Mutating an antibody Fv against a SHOCT domain-containing protein

The target is a SHOCT domain-containing protein from the Terrabacteria group.

Target sequence: MKISGPQDREPTAQELQELEKLKAIIERTIADGKLTKAEFTRIKNVIRADNKVTFEEMRLVTTLIYEKIEIGELVWVWD

Starting Fv, each chain numbered sequentially: VH: QVQLVETGGGLVQPGGSLRLSCEASEIPSRLYVMTWVRQAPGKGLEWVSLINYDGTSYLSDSLKGRFTVSRDNSKNTMNLEMNSLRAGDTAVYYCARIPILMFGGMDVWGQGTTVTVSS VL: AIQLTQSPSSLSASVGDRVTITCQATHDTEDSVNWYQQKPGKAPKLLIYDDTNLHTGVPSRFSGSGFGTTFTFTISSLQPEDIATYFCHQSYGSSLIFGPGTKVEIK

All structures and binding effects described here come from computational prediction, not from experiment.

Round 1. The mutations are light D31E and light S91T. Both original residues hold target K37, D31 by a salt bridge and S91 by a hydrogen bond. The variant ranks better than the start and becomes the running best. E31 keeps the salt bridge, while T91 and heavy V33 now lie against target W78. Threonine's extra methyl may help enclose that ring, though neither mutation is tested alone.

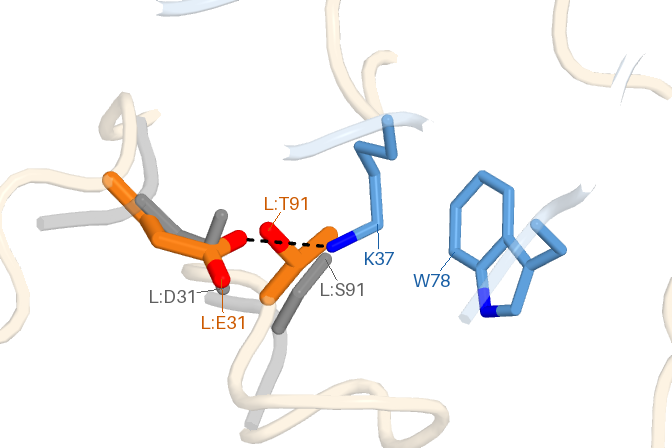
Light S91T and D31E near target K37 and W78, with old side chains gray, new ones orange and target residues blue. Only one of the repeated predictions is pictured each time, with dashes for its possible hydrogen bonds; the text counts only contacts that most of the models share.

Round 2. Heavy Y58H replaces a ring resting on target W78 and D79, and heavy G104L enlarges a residue that only grazes W78. Predicted affinity falls, so neither is kept. H58 hydrogen-bonds to the W78 backbone and L104 contacts target K37 and W78. Light G93 and S94 lose their original backbone hydrogen bonds, suggesting that the neighboring loop is disturbed.

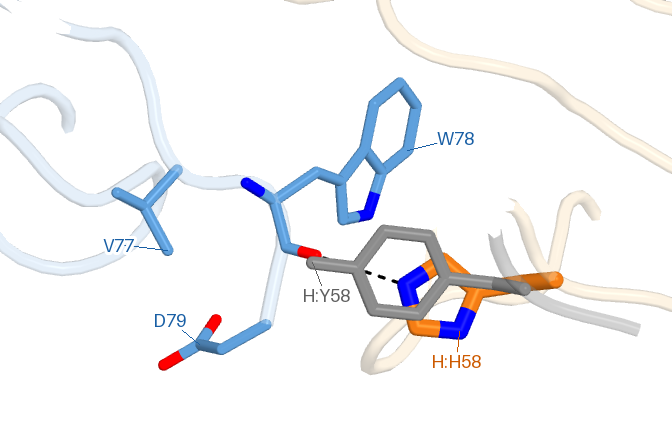
Heavy Y58H beside target V77, W78 and D79.

Round 3. Heavy R30W is paired with light D50E. R30 lies against target I69, E70 and G72 and hydrogen-bonds to the E70 backbone, while D50 forms salt bridges with target K44 and R48. The pair ranks far worse and is dropped. The complex cannot be modelled reliably, so no contacts explain why.

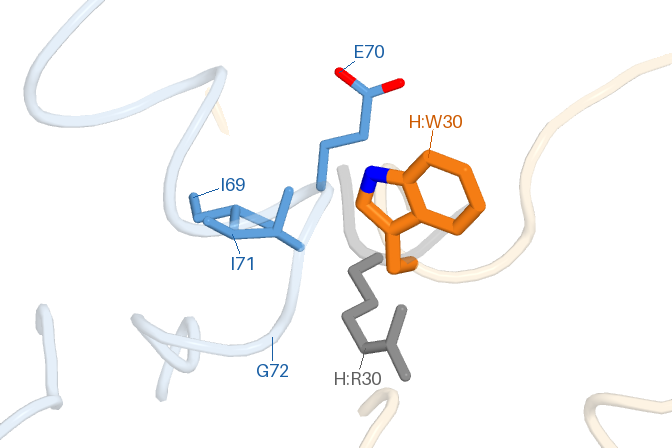
Heavy R30W with target I69, E70, I71 and G72.

Round 4. Heavy R30H, heavy Y58W and light S32T alter the contacts around target E70 and W78, and a hydrogen bond to target K44. This variant is predicted to bind much more weakly and is set aside. H30 and W58 still reach their patches, but T32 has no stable contact and light E31 loses target K37. Weaker engagement of both lysines may contribute.

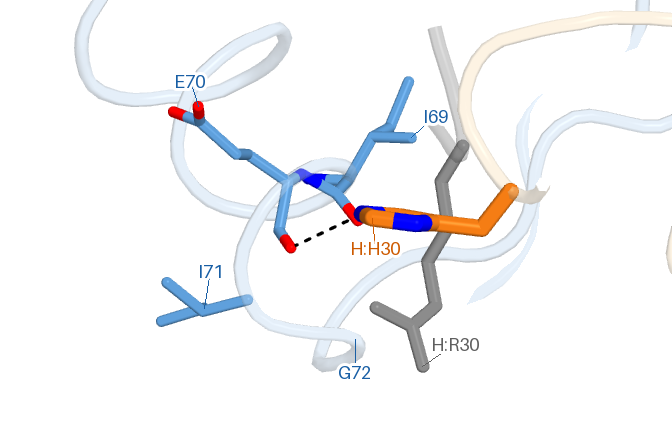
Heavy R30H near target I69 through G72.

Round 5. Heavy R30K and heavy Y58Q revisit the residues facing target E70 and W78, joined by light Y49D at a framework position without a lasting contact. Predicted affinity decreases sharply, and the running best stands. K30 only brushes its patch, Q58 retains just target D79, and D49 stays unengaged. Heavy F103 also leaves target F40 and K44, and light D50 loses its K44 bridge, suggesting a broadly loosened interface.

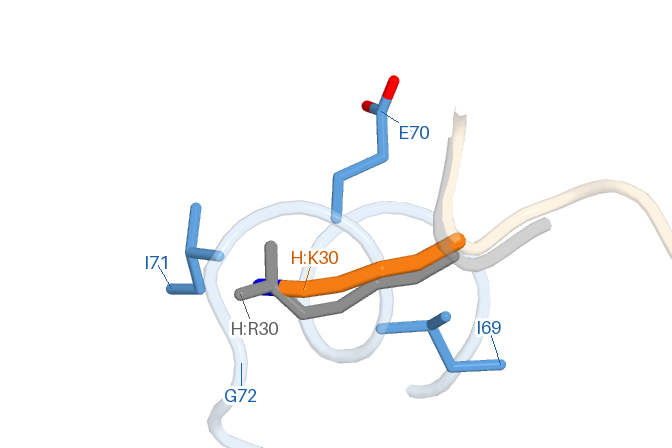
Heavy R30K near target I69 through G72.

Round 6. Heavy Y58D replaces the ring on target W78 and D79, and light G93S alters a residue whose backbone bonds to target K37. Together they are predicted to destabilize the complex and are discarded. D58 finds no steady partner, and S93 replaces light S94 in bonding to W78. Aspartate probably covers tryptophan poorly and may be repelled by D79.

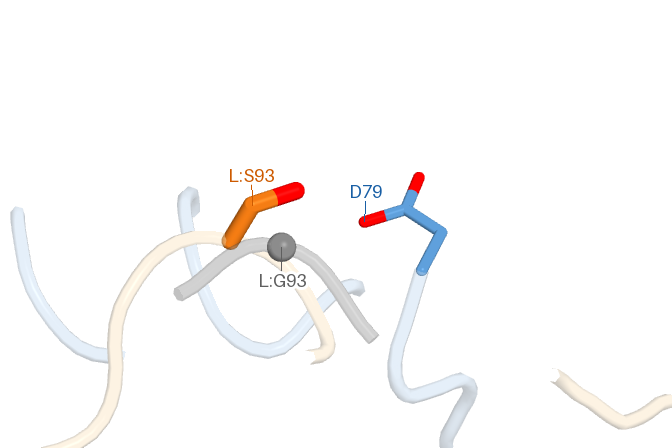
Light G93S with target D79.

Round 7. The mutations are heavy L31I, where leucine contacts target Y66, I69 and E70, and light S32R, where serine bonds to target K44. The result ranks worse and is not retained. I31 keeps the same partners, but R32 puts positive charge beside target K44 and R48, and light E31 loses its salt bridge. Repulsion is the likeliest explanation.

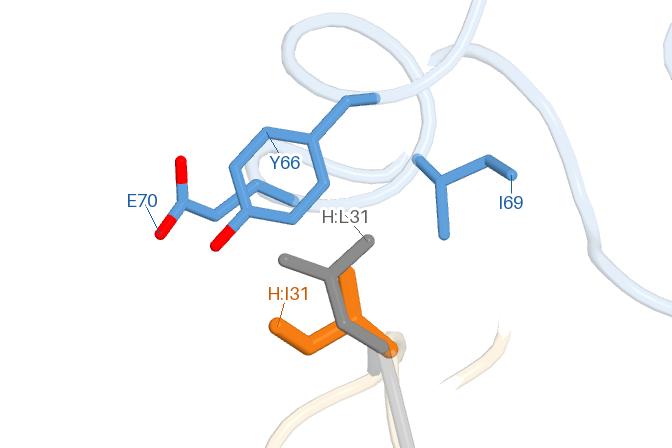
Heavy L31I against target Y66, I69 and E70.

Round 8. Heavy Y58F removes the hydroxyl from the ring on target W78 and D79, and light D50G removes the carboxylate bridging target K44 and R48. Predicted affinity falls steeply, and both are dropped. F58 preserves the ring's contacts, whereas G50 has no stable ones, which points to the lost salt bridges as the probable cost.

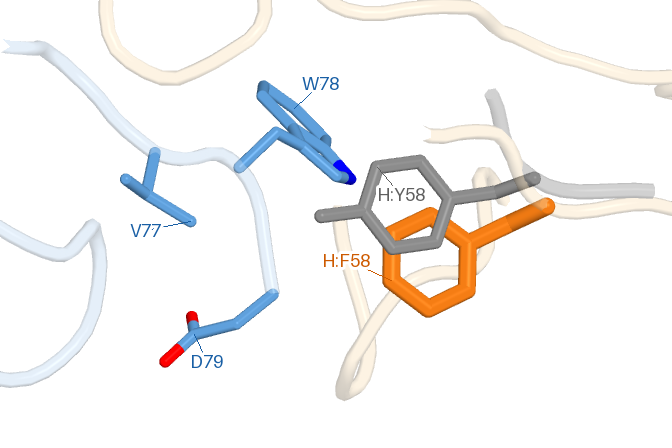
Heavy Y58F beside target V77, W78 and D79.

Round 9. Heavy R30V, heavy L101F and light D50Q change the partners of the target's E70 patch, Y66, and K44 and R48, respectively. Binding is predicted to be weaker, leaving the running best in place. F101 stays on Y66, V30 touches target I69 and E70 without a hydrogen bond, and Q50 merely skims the basic pair. The missing polar interactions may account for the decline.

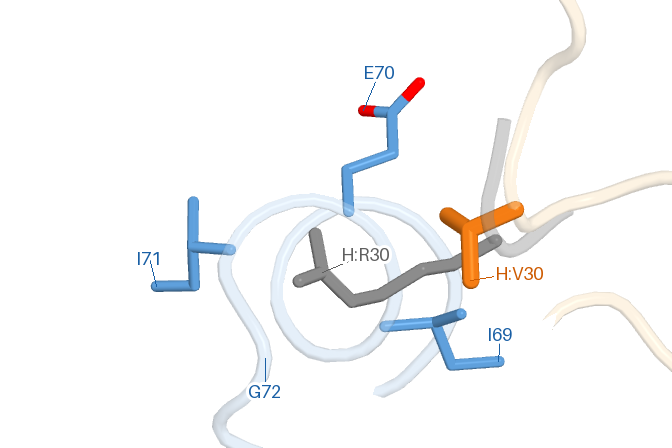
Heavy R30V near target I69 through G72.

Round 10. Heavy Y58H returns with heavy L101E and light E30L. Y58 rests on target W78 and D79, L101 contacts target Y66, and E30 grazes target T41. Predicted affinity rises, and all three enter the running best. H58 both touches W78 and bonds to its backbone. E101 stays on Y66 and gains a backbone bond to target M1, while L30 still only grazes T41. Heavy F103 and light L54 also reach the target's N-terminus. These additions may explain the gain, but no single mutation can be credited.

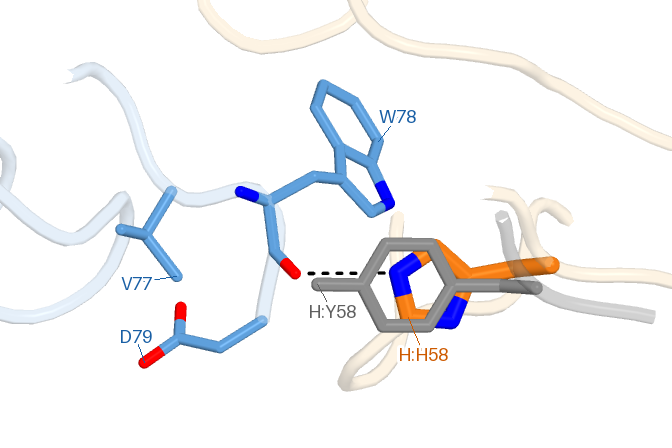
Heavy Y58H with target V77, W78 and D79.

Round 11. Light D50E lengthens the acid bridging target K44 and R48, and light N53R replaces a residue in faint contact with target K2 and R48. The pair ranks worse than the running best and is discarded. E50 bridges only R48, and R53 brings a like charge close to that same arginine. Both plausibly weaken the match to this basic patch.

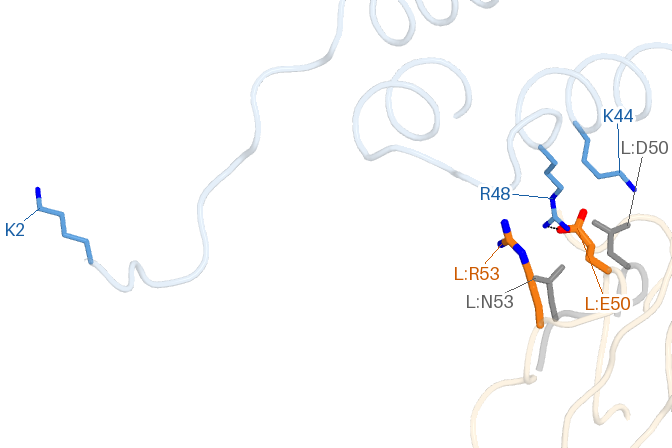
Light D50E and N53R near target K2, K44 and R48.

Round 12. Heavy G104L, at the glycine that scarcely reaches target W78, comes with light T52S, at a position with no steady contact. Predicted affinity decreases, so neither is carried forward. L104 fits against target K37, W76 and W78, but backbone bonds to target M1 and K2 disappear. Accommodating leucine may carry a cost in this setting, or S52 may act indirectly.

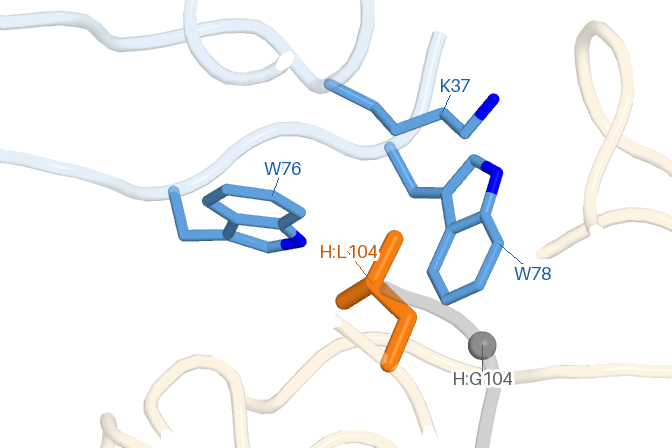
Heavy G104L among target K37, W76 and W78.

Round 13. Heavy G104L now accompanies heavy P99S in the same CDR-H3 loop. The glycine grazes target W78, and the proline has no stable contact. This variant is predicted to bind more tightly and becomes the running best. L104 again meets target K37, W76 and W78, while S99 stays unengaged. Light L30 gains backbone bonds to target K44 and N45, and light E31 bonds to target T41. Since the same leucine contacts did not suffice in round 12, removing proline may let the loop accommodate the larger residue.

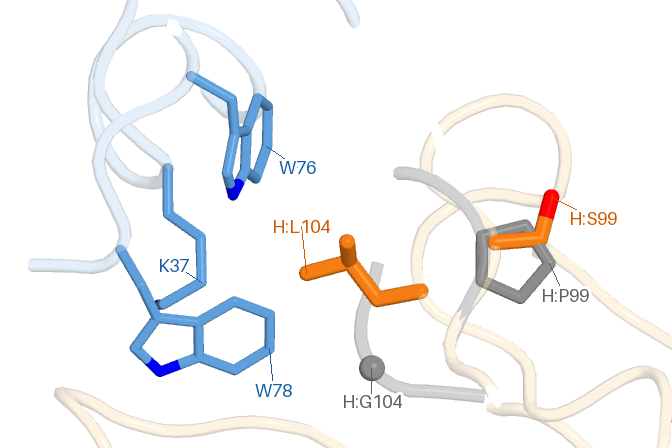
Heavy G104L and P99S with target K37, W76 and W78.

Round 14. Light L30G and light D50S shrink a residue whose backbone bonds to target K44 and N45 and one that bridges target K44 and R48. Predicted affinity is about unchanged, and the running best is retained. G30 keeps only the N45 bond, and S50 hardly reaches R48. The contacts do not explain this tolerance, but the D50 bridges appear dispensable in this combination.

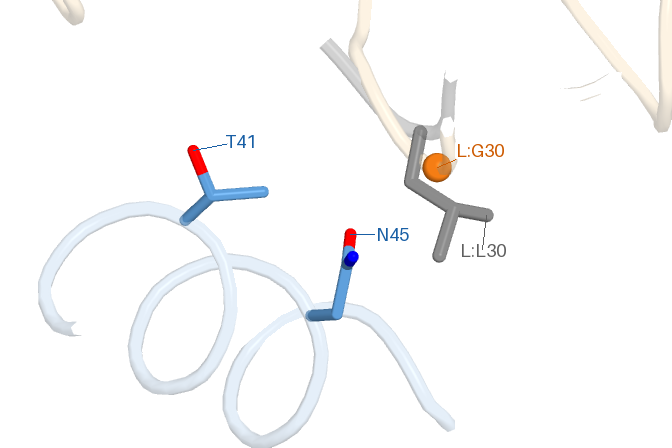
Light L30G near target T41 and N45.

Round 15. The mutations are heavy L50M, heavy I100F and light D50N. Heavy L50 touches target W78, I100 sits among target F40, Y66, I69 and W76, and light D50 bridges the basic pair. The variant ranks far worse and is dropped. M50 and F100 keep their partners, while N50 touches target R48 without a salt bridge. Heavy N52 and H58 lose their bonds to the target backbone, and heavy I98 leaves W78, so crowding may compound the loss of charge.

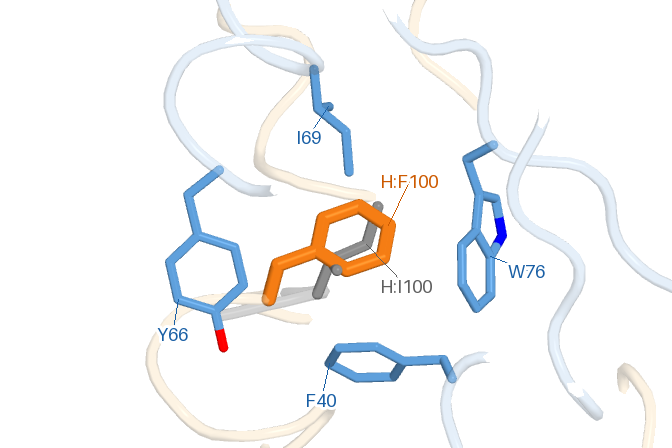
Heavy I100F among target F40, Y66, I69 and W76.

Round 16. Light D51F replaces an acid paired with target R48, and light G93S changes the glycine whose backbone bonds to target K37. The ranking stays about level, and neither is adopted. F51 lies against R48, S93 bonds to target W78 through its backbone, and light S32 gains a bond to R48. These contacts may offset the lost interactions, which include light D50's bridge to target K44.

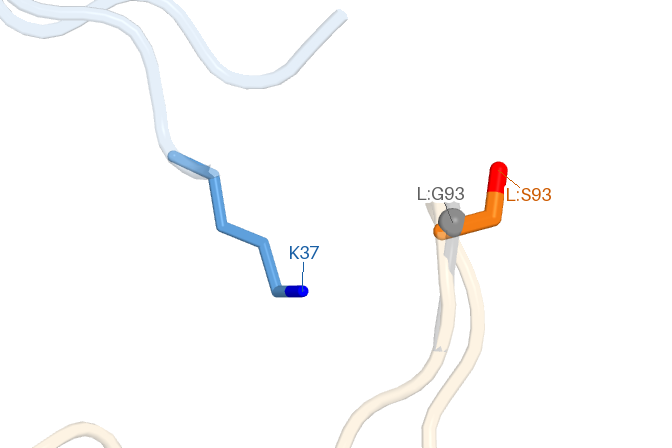
Light G93S with target K37.

Round 17. Heavy I100V shortens the side chain among target F40, Y66, I69 and W76. Light S32D and light T91A alter a hydrogen bond to target K44 and a contact with target W78. The set is predicted to destabilize the complex and is not kept. D32 forms a salt bridge with K44 and A91 still touches W78, but V100 loses F40 and I69, and light D51 loses target R48. These losses may outweigh the new bridge.

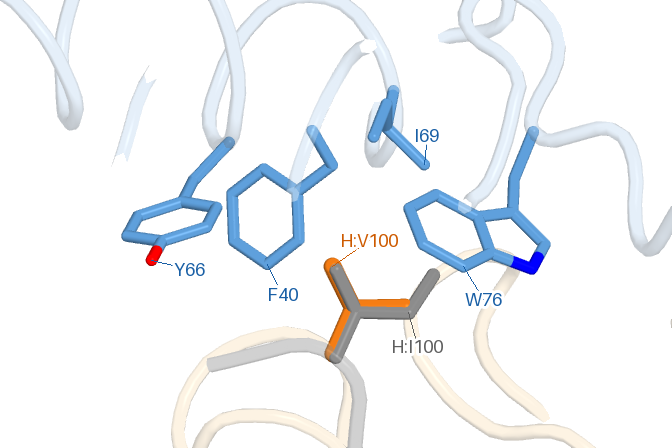
Heavy I100V among target F40, Y66, I69 and W76.

Round 18. Heavy M34L changes a residue without a steady contact, and heavy H58Y restores tyrosine where histidine touches target W78 and bonds to its backbone. Predicted affinity is essentially the same, so the running best stands. L34 remains unengaged, while Y58 covers target W78 and D79 and bonds to the D79 backbone. Either ring seems to serve here.

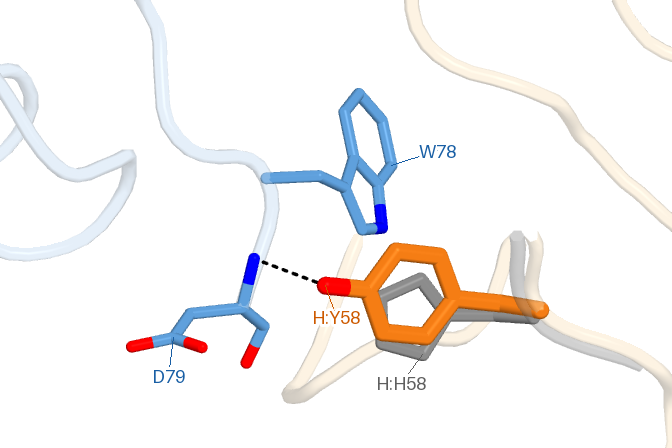
Heavy H58Y beside target W78 and D79.

The overall best is the round 13 design, which ranks far better than the start and has a confidently predicted interface. It carries heavy Y58H, P99S, L101E and G104L, with light E30L, D31E and S91T.

Final Fv: VH: QVQLVETGGGLVQPGGSLRLSCEASEIPSRLYVMTWVRQAPGKGLEWVSLINYDGTSHLSDSLKGRFTVSRDNSKNTMNLEMNSLRAGDTAVYYCARISIEMFLGMDVWGQGTTVTVSS VL: AIQLTQSPSSLSASVGDRVTITCQATHDTLESVNWYQQKPGKAPKLLIYDDTNLHTGVPSRFSGSGFGTTFTFTISSLQPEDIATYFCHQTYGSSLIFGPGTKVEIK

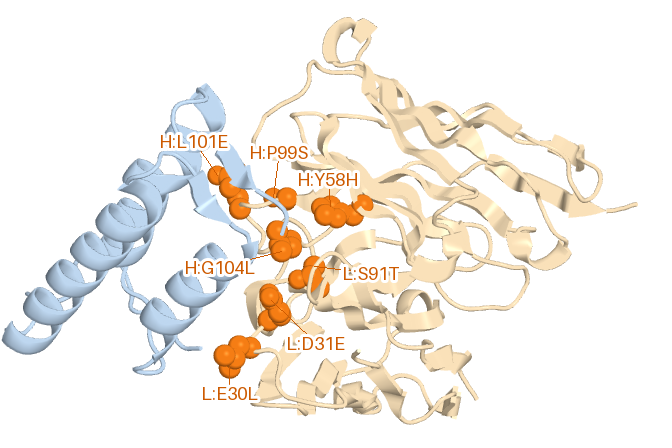
The final complex, with the target pale blue, the binder pale orange and side chains that differ from the start as orange spheres.

The predictions favor a binder that encloses the target's aromatic residues and answers its basic helix with acids. Because the mutations come in groups, preferences at single positions are inferences. Target W78 is surrounded by heavy V33, L50, I98 and L104 and light T91 and L96, with histidine or tyrosine at heavy 58. Leucine at heavy 104 is favored only alongside heavy S99. Heavy I100 appears well sized for target F40, Y66, I69 and W76, flanked by heavy L31, E101 and F103, while heavy R30 covers the patch around target E70.

On the light chain, the favored arrangement pairs E31 with target K37, D50 with target K44 and R48, and D51 with R48, and keeps a small hydroxyl side chain at 32. These acids allow some latitude, since variants carrying light S50 or F51 rank about level. The predictions argue against adding positive charge at light 32 or 53, replacing heavy R30, resizing heavy I100 or removing the ring at heavy 58, and most replacements of light D50 accompany weaker predicted binding.